# Reshaping an antibody interface with a MYB transcription factor

The antibody Fv studied here covered a patch of helices and loops on a MYB transcription factor from malvids, a surface mixing charged side chains with exposed nonpolar and aromatic ones. All structures and binding effects described below were predicted by computation, not measured.

Target sequence (possibly a single domain): MGAPKQKWTQEEESALKSGVIKHGPGKWRTILKDPEFSGVLYLRSNVDLKDKWRNMSVMANGWGSREKSRKCGCDLWTPSFF

Starting antibody: VH: QVQLQESGPGLVAPSQSLSITCTVSGFSFTYPVDNWVRQPPGKGLEWLGMIAYDGSTHYNSALKSRLSISKDNSKSQVFLKMNSLHTDDTARYYCARPVSIALDYWGQGTTLTVSS VL: DIVLTQSPASLSASVGETVTITCRASGNIDESLAWYQQKQGKSPQLLVYYADELQDGVPSRFSGSGSGTQYSLKINSLQPDDFGSYYCQHHYSPPWTFGGGTKLEIK

Residues are numbered sequentially along each chain, not by an antibody numbering scheme. The heavy chain lay over target E11 and the stretch from K33 to Y42, while the light chain met target R29, L32, K33 and the segment from L43 to V47. Each mutant was built from, and compared with, the best design so far, called the incumbent.

## 1. Light-chain E31D

Light-chain E31, in CDR-L1, formed a salt bridge with target R29. Introducing E31D left the predicted affinity essentially unchanged, and the incumbent stayed. The shorter aspartate still reached R29, suggesting that either acid suited this position.

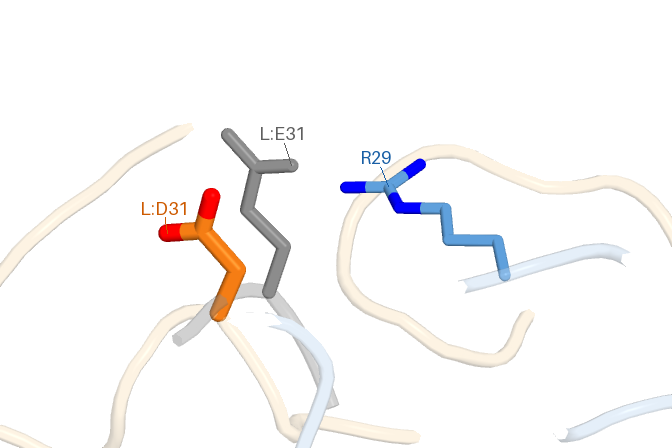
Light-chain E31D beside target R29, with the old side chain in gray, the new one in orange and the target in blue. Here and below, any dashes link polar atoms that lie close in one sampled model; the description keeps to bonds found in a majority of the models.

## 2. Heavy-chain Y53N + heavy-chain S56A + light-chain S93I

In CDR-H2, heavy-chain Y53 hydrogen-bonded to target E11 and lay against E11, G39 and V40, while S56 grazed target Y42. Light-chain S93 brushed target K5 and L43.

The binder bearing these mutations was predicted to engage the target less tightly than the incumbent did. N53 made no lasting contact, A56 still only grazed Y42, and I93 leaned on K5. Losing the aromatic ring was a plausible cause, although it was not tested alone.

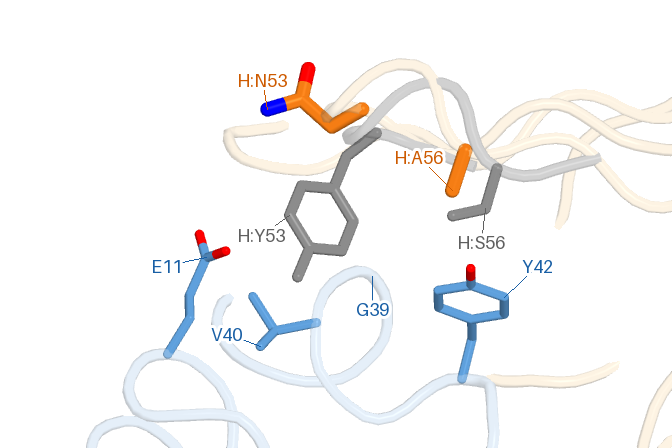
Heavy-chain Y53N + S56A with target E11, G39, V40 and Y42.

## 3. Heavy-chain H58W

Heavy-chain H58, in CDR-H2, rested against target Y42 and hydrogen-bonded to it. The H58W mutant's affinity was estimated to be close to the incumbent's, and it was not kept. Tryptophan preserved the Y42 interactions and also reached target Q6 and L43, but the extra surface apparently added little.

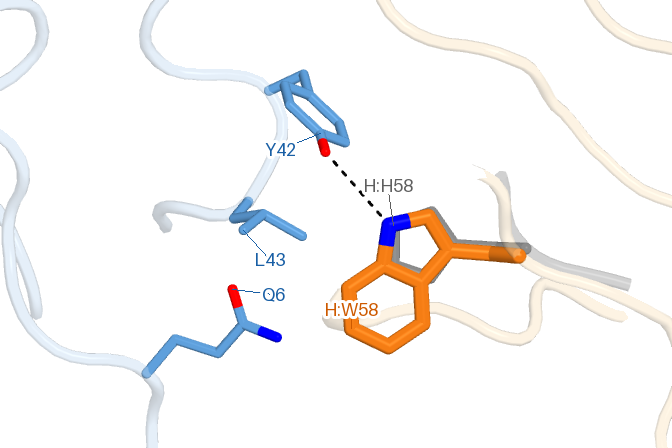
Heavy-chain H58W with target Q6, Y42 and L43.

## 4. Heavy-chain Y31E + heavy-chain Y53F + light-chain Y49R

Heavy-chain Y31, in CDR-H1, covered target G39 and V40, and heavy-chain Y53 hydrogen-bonded to target E11. Light-chain Y49, a framework residue, lay along target K33.

Introducing these mutations decreased the predicted affinity. The complex could not be modelled reliably, so any explanation rested on chemistry alone. The mutant lacked the hydroxyl that had bonded to E11, and may have set an acid near E11 and a base near K33.

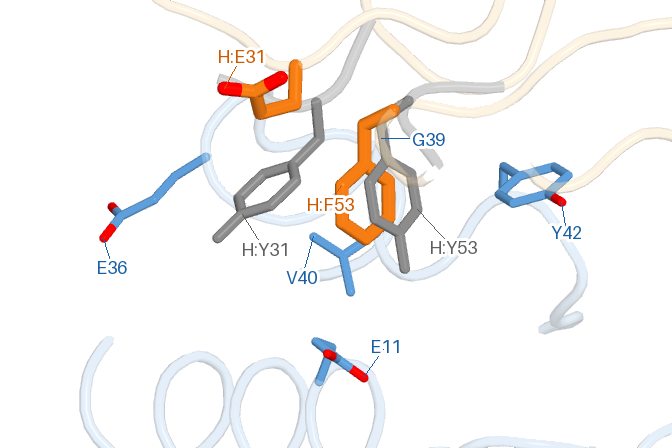
Heavy-chain Y31E + Y53F with target E11, E36, G39 and V40.

## 5. Heavy-chain Y53W

Heavy-chain Y53 spanned target E11, G39 and V40. The binder bearing Y53W was expected to bind about as tightly as the incumbent, which remained. Tryptophan still covered E11 and V40 and traded the hydrogen bond to E11 for one to the G39 backbone. A large ring able to donate a hydrogen bond seemed sufficient here.

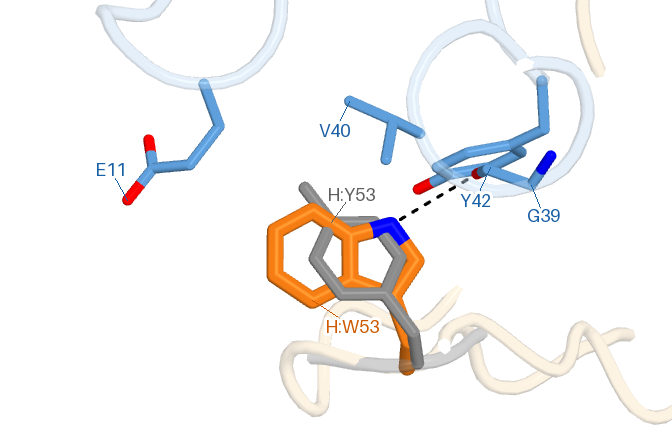
Heavy-chain Y53W with target E11, G39, V40 and Y42.

## 6. Heavy-chain V99L + heavy-chain S100Y + light-chain D30V

In CDR-H3, heavy-chain V99 touched target P35 and hydrogen-bonded through its backbone to S38, while S100 met target K33. Light-chain D30 lay against target V47 and hydrogen-bonded to its backbone and to S45.

This mutant's affinity was estimated to be lower than the incumbent's. L99 stayed on P35, and Y100 contacted K33 and P35 and took over the backbone bond to S38. V30 touched S45 and V47 without hydrogen bonds, and neighboring light-chain E31 lost its salt bridge to target R29. These polar losses may have outweighed the added packing.

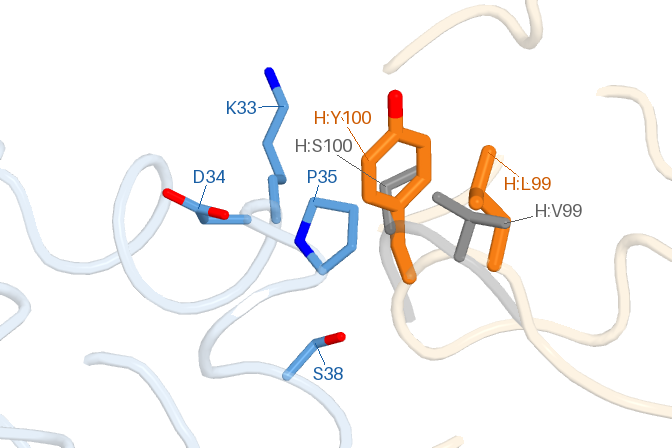
Heavy-chain V99L + S100Y with target K33, P35 and S38.

## 7. Heavy-chain Y31N + light-chain E53M + light-chain S93D

Heavy-chain Y31 sat on target G39 and V40. Light-chain E53, in CDR-L2, formed salt bridges with target R29 and K33, and light-chain S93 skimmed target K5 and L43.

Introducing these mutations sharply decreased the predicted affinity, and no dependable binding arrangement emerged. Methionine could not have maintained the salt bridges, and asparagine offered less surface than tyrosine, but their contributions could not be separated.

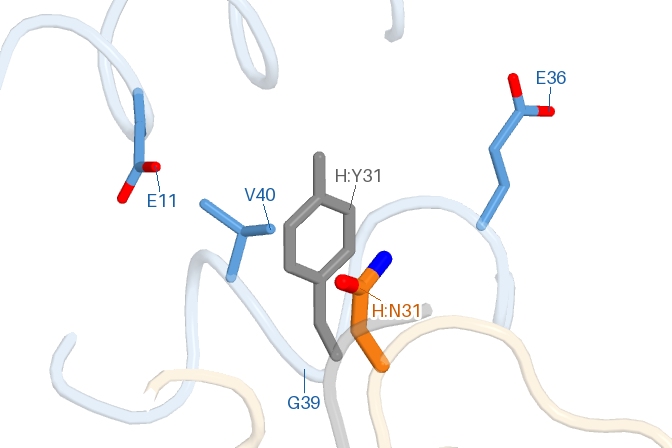
Heavy-chain Y31N with target E11, E36, G39 and V40.

## 8. Light-chain Y92R

Light-chain Y92, in CDR-L3, rested on target S45. The binder bearing Y92R was predicted to engage the target more tightly and became the incumbent. Arginine kept the S45 contact and added a salt bridge to target D48. That pairing probably outweighed the cost of bringing a positive charge near target K5.

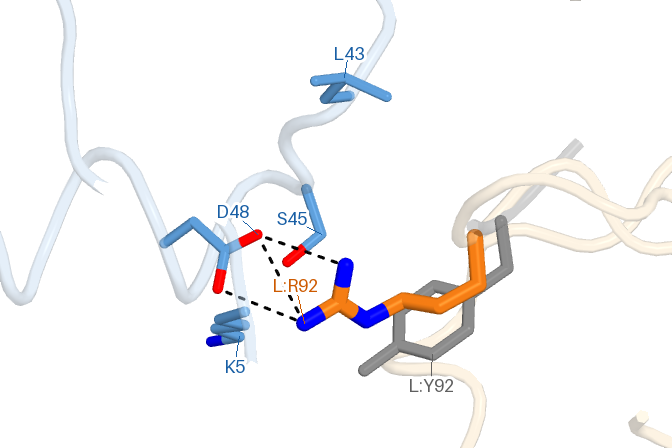
Light-chain Y92R with target K5, L43, S45 and D48.

## 9. Heavy-chain Y31K + S56R + L103E

Heavy-chain Y31 covered target G39 and V40, S56 lightly touched target Y42, and L103, in CDR-H3, had no persistent target contact. This mutant's affinity was estimated to be higher than the incumbent's, and all three mutations were carried forward.

K31 formed a salt bridge with target E11 while still touching V40, R56 settled against Y42, and E103 remained out of contact. Elsewhere, heavy-chain S100 hydrogen-bonded to the backbone of target K33, heavy-chain A102 met K33, and light-chain Y50 bonded to the backbone of target N46. Charge pairing with E11 would fit the poorer results of mutants carrying glutamate or asparagine at heavy-chain position 31, though none isolated that position.

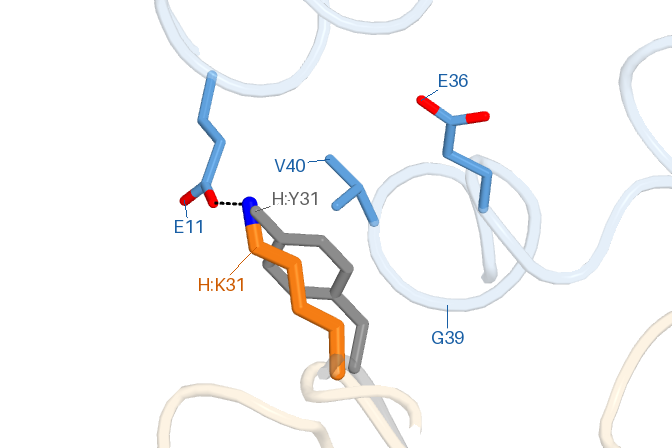
Heavy-chain Y31K with target E11, E36, G39 and V40.

## 10. Heavy-chain R56I

Heavy-chain R56 lay against target Y42. Introducing R56I left the predicted affinity about the same, and arginine was retained. Isoleucine only grazed Y42, while heavy-chain Y53 gained contact with it. Either that compensated, or the arginine had contributed little.

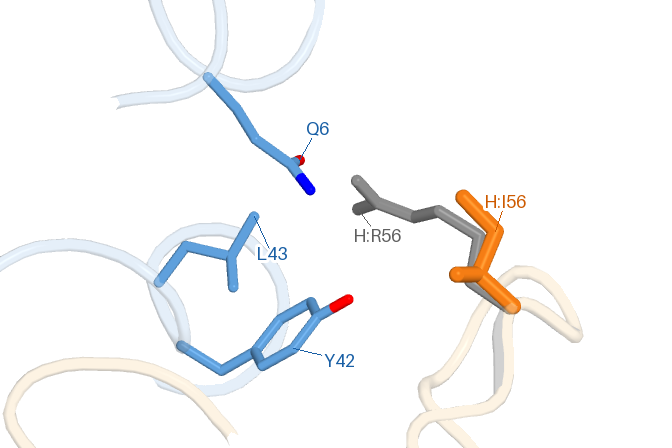
Heavy-chain R56I with target Q6, Y42 and L43.

## 11. Heavy-chain R56S + heavy-chain H58Y + light-chain D30N

Heavy-chain R56 and H58 both contacted target Y42, H58 with a hydrogen bond. Light-chain D30 touched target V47 and sat near the like-charged D48.

The binder bearing these mutations was predicted to bind far less tightly than the incumbent, and its placement was too uncertain to reveal contacts. Serine had served at position 56 in the starting design, so suspicion fell more on H58Y, D30N or the combination.

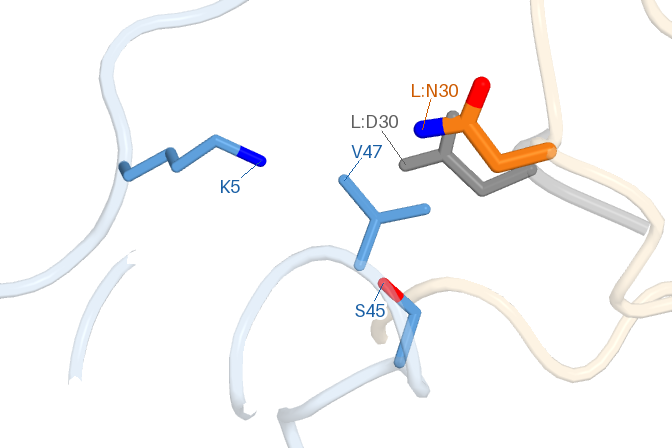
Light-chain D30N, laid onto the earlier design's pose, with target K5, S45 and V47.

## 12. Light-chain H91R

Light-chain H91, in CDR-L3, made no stable contact with the target. The H91R mutant's affinity was estimated to be higher, and it became the incumbent. Arginine made no stable contact either, and light-chain Y50 lost its contact with target L32. The contacts did not explain the gain.

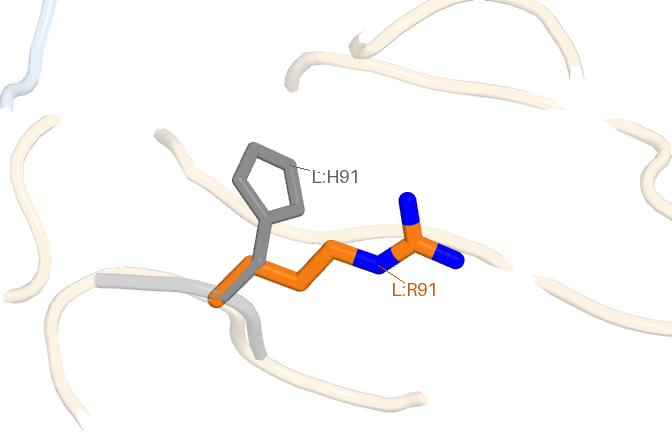
Light-chain H91R, with no target residue close enough to be drawn.

## 13. Heavy-chain F29Y

Heavy-chain F29, in CDR-H1, touched target P35. Introducing F29Y made little difference to the predicted affinity, and it was not adopted. Tyrosine did not hold on to P35, suggesting that this contact was peripheral.

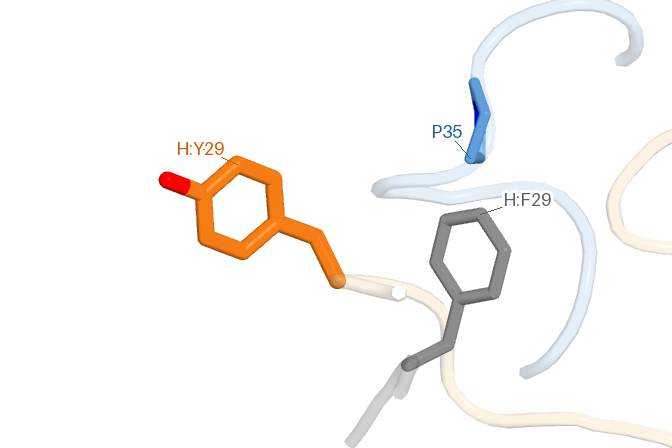
Heavy-chain F29Y beside target P35.

## 14. Light-chain D52E

Light-chain D52, in CDR-L2, formed a salt bridge with target R29. The binder bearing D52E was expected to bind about as tightly as the incumbent, which stayed. Glutamate kept the bridge, although light-chain Y50 lost its backbone hydrogen bond to R29 and light-chain E53 its bridge to K33. Preserving the charge was apparently enough.

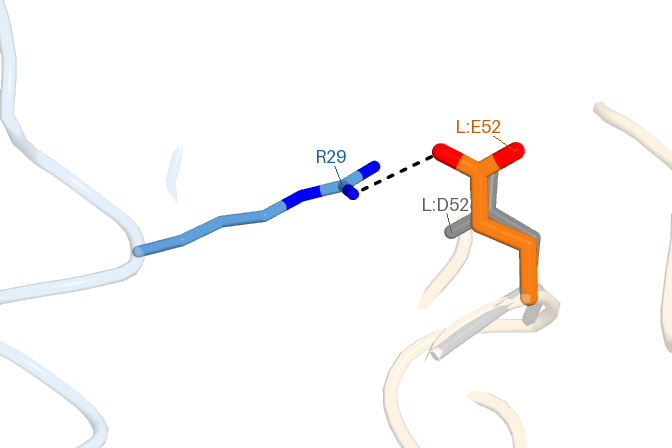
Light-chain D52E beside target R29.

## 15. Heavy-chain R56G

In the incumbent, heavy-chain R56 rested on target Y42 and hydrogen-bonded to target Q6. The R56G mutant's affinity was estimated to be close to the incumbent's, and it was not kept. Glycine lost these contacts at no evident cost. Together with R56I, this suggested that the gain in mutant 9 owed more to Y31K or L103E.

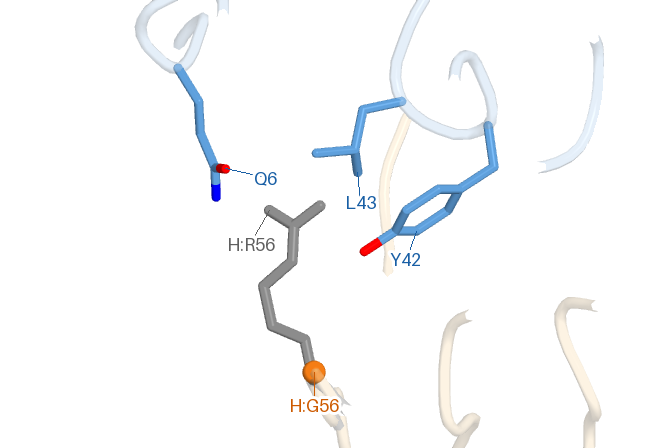
Heavy-chain R56G with target Q6, Y42 and L43.

## What the predictions favored for this target

The best design was mutant 12, carrying heavy-chain Y31K + S56R + L103E and light-chain H91R + Y92R. It had a confidently modelled interface and was predicted to bind far better than the starting antibody.

Final antibody: VH: QVQLQESGPGLVAPSQSLSITCTVSGFSFTKPVDNWVRQPPGKGLEWLGMIAYDGRTHYNSALKSRLSISKDNSKSQVFLKMNSLHTDDTARYYCARPVSIAEDYWGQGTTLTVSS VL: DIVLTQSPASLSASVGETVTITCRASGNIDESLAWYQQKQGKSPQLLVYYADELQDGVPSRFSGSGSGTQYSLKINSLQPDDFGSYYCQHRRSPPWTFGGGTKLEIK

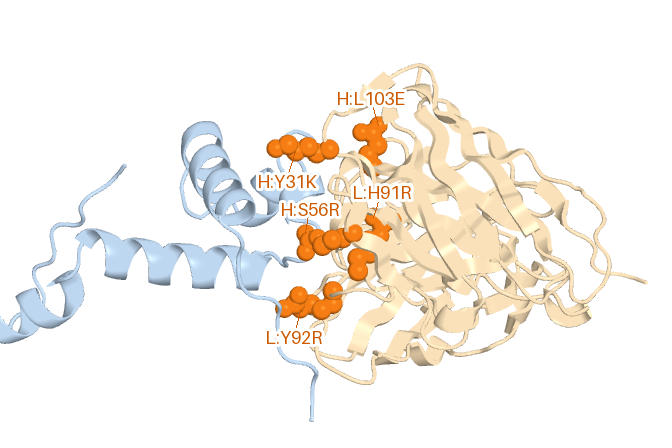
The final complex, with the target in pale blue, the binder in pale orange and side chains differing from the start as orange spheres.

The predictions favored matching the target's charges locally. Acids at light-chain 31, 52 and 53 surrounded target R29, with E53 also reaching K33, and either acid served at 31 or 52. Arginine at light-chain 92 paired with target D48, the clearest gain with a visible cause. Lysine at heavy-chain 31 paired with target E11, though its benefit was inferred. Arginine at light-chain 91 helped for reasons unknown.

Target E11, G39 and V40 suited tyrosine or tryptophan at heavy-chain 53. Target Y42 was cradled by heavy-chain V33, M50, A52 and H58, with tryptophan also accepted at 58, while CDR-H3 supplied hydrogen bonds around target L32, K33 and S38. Heavy-chain 56 was permissive.

Extra bulk alone brought no predicted gain. The changes to avoid, with the caveat that each appeared only in combinations, were removing the acid at light-chain 30 or 53, removing the hydrogen-bonding ring at heavy-chain 53, and placing an acid at heavy-chain 31.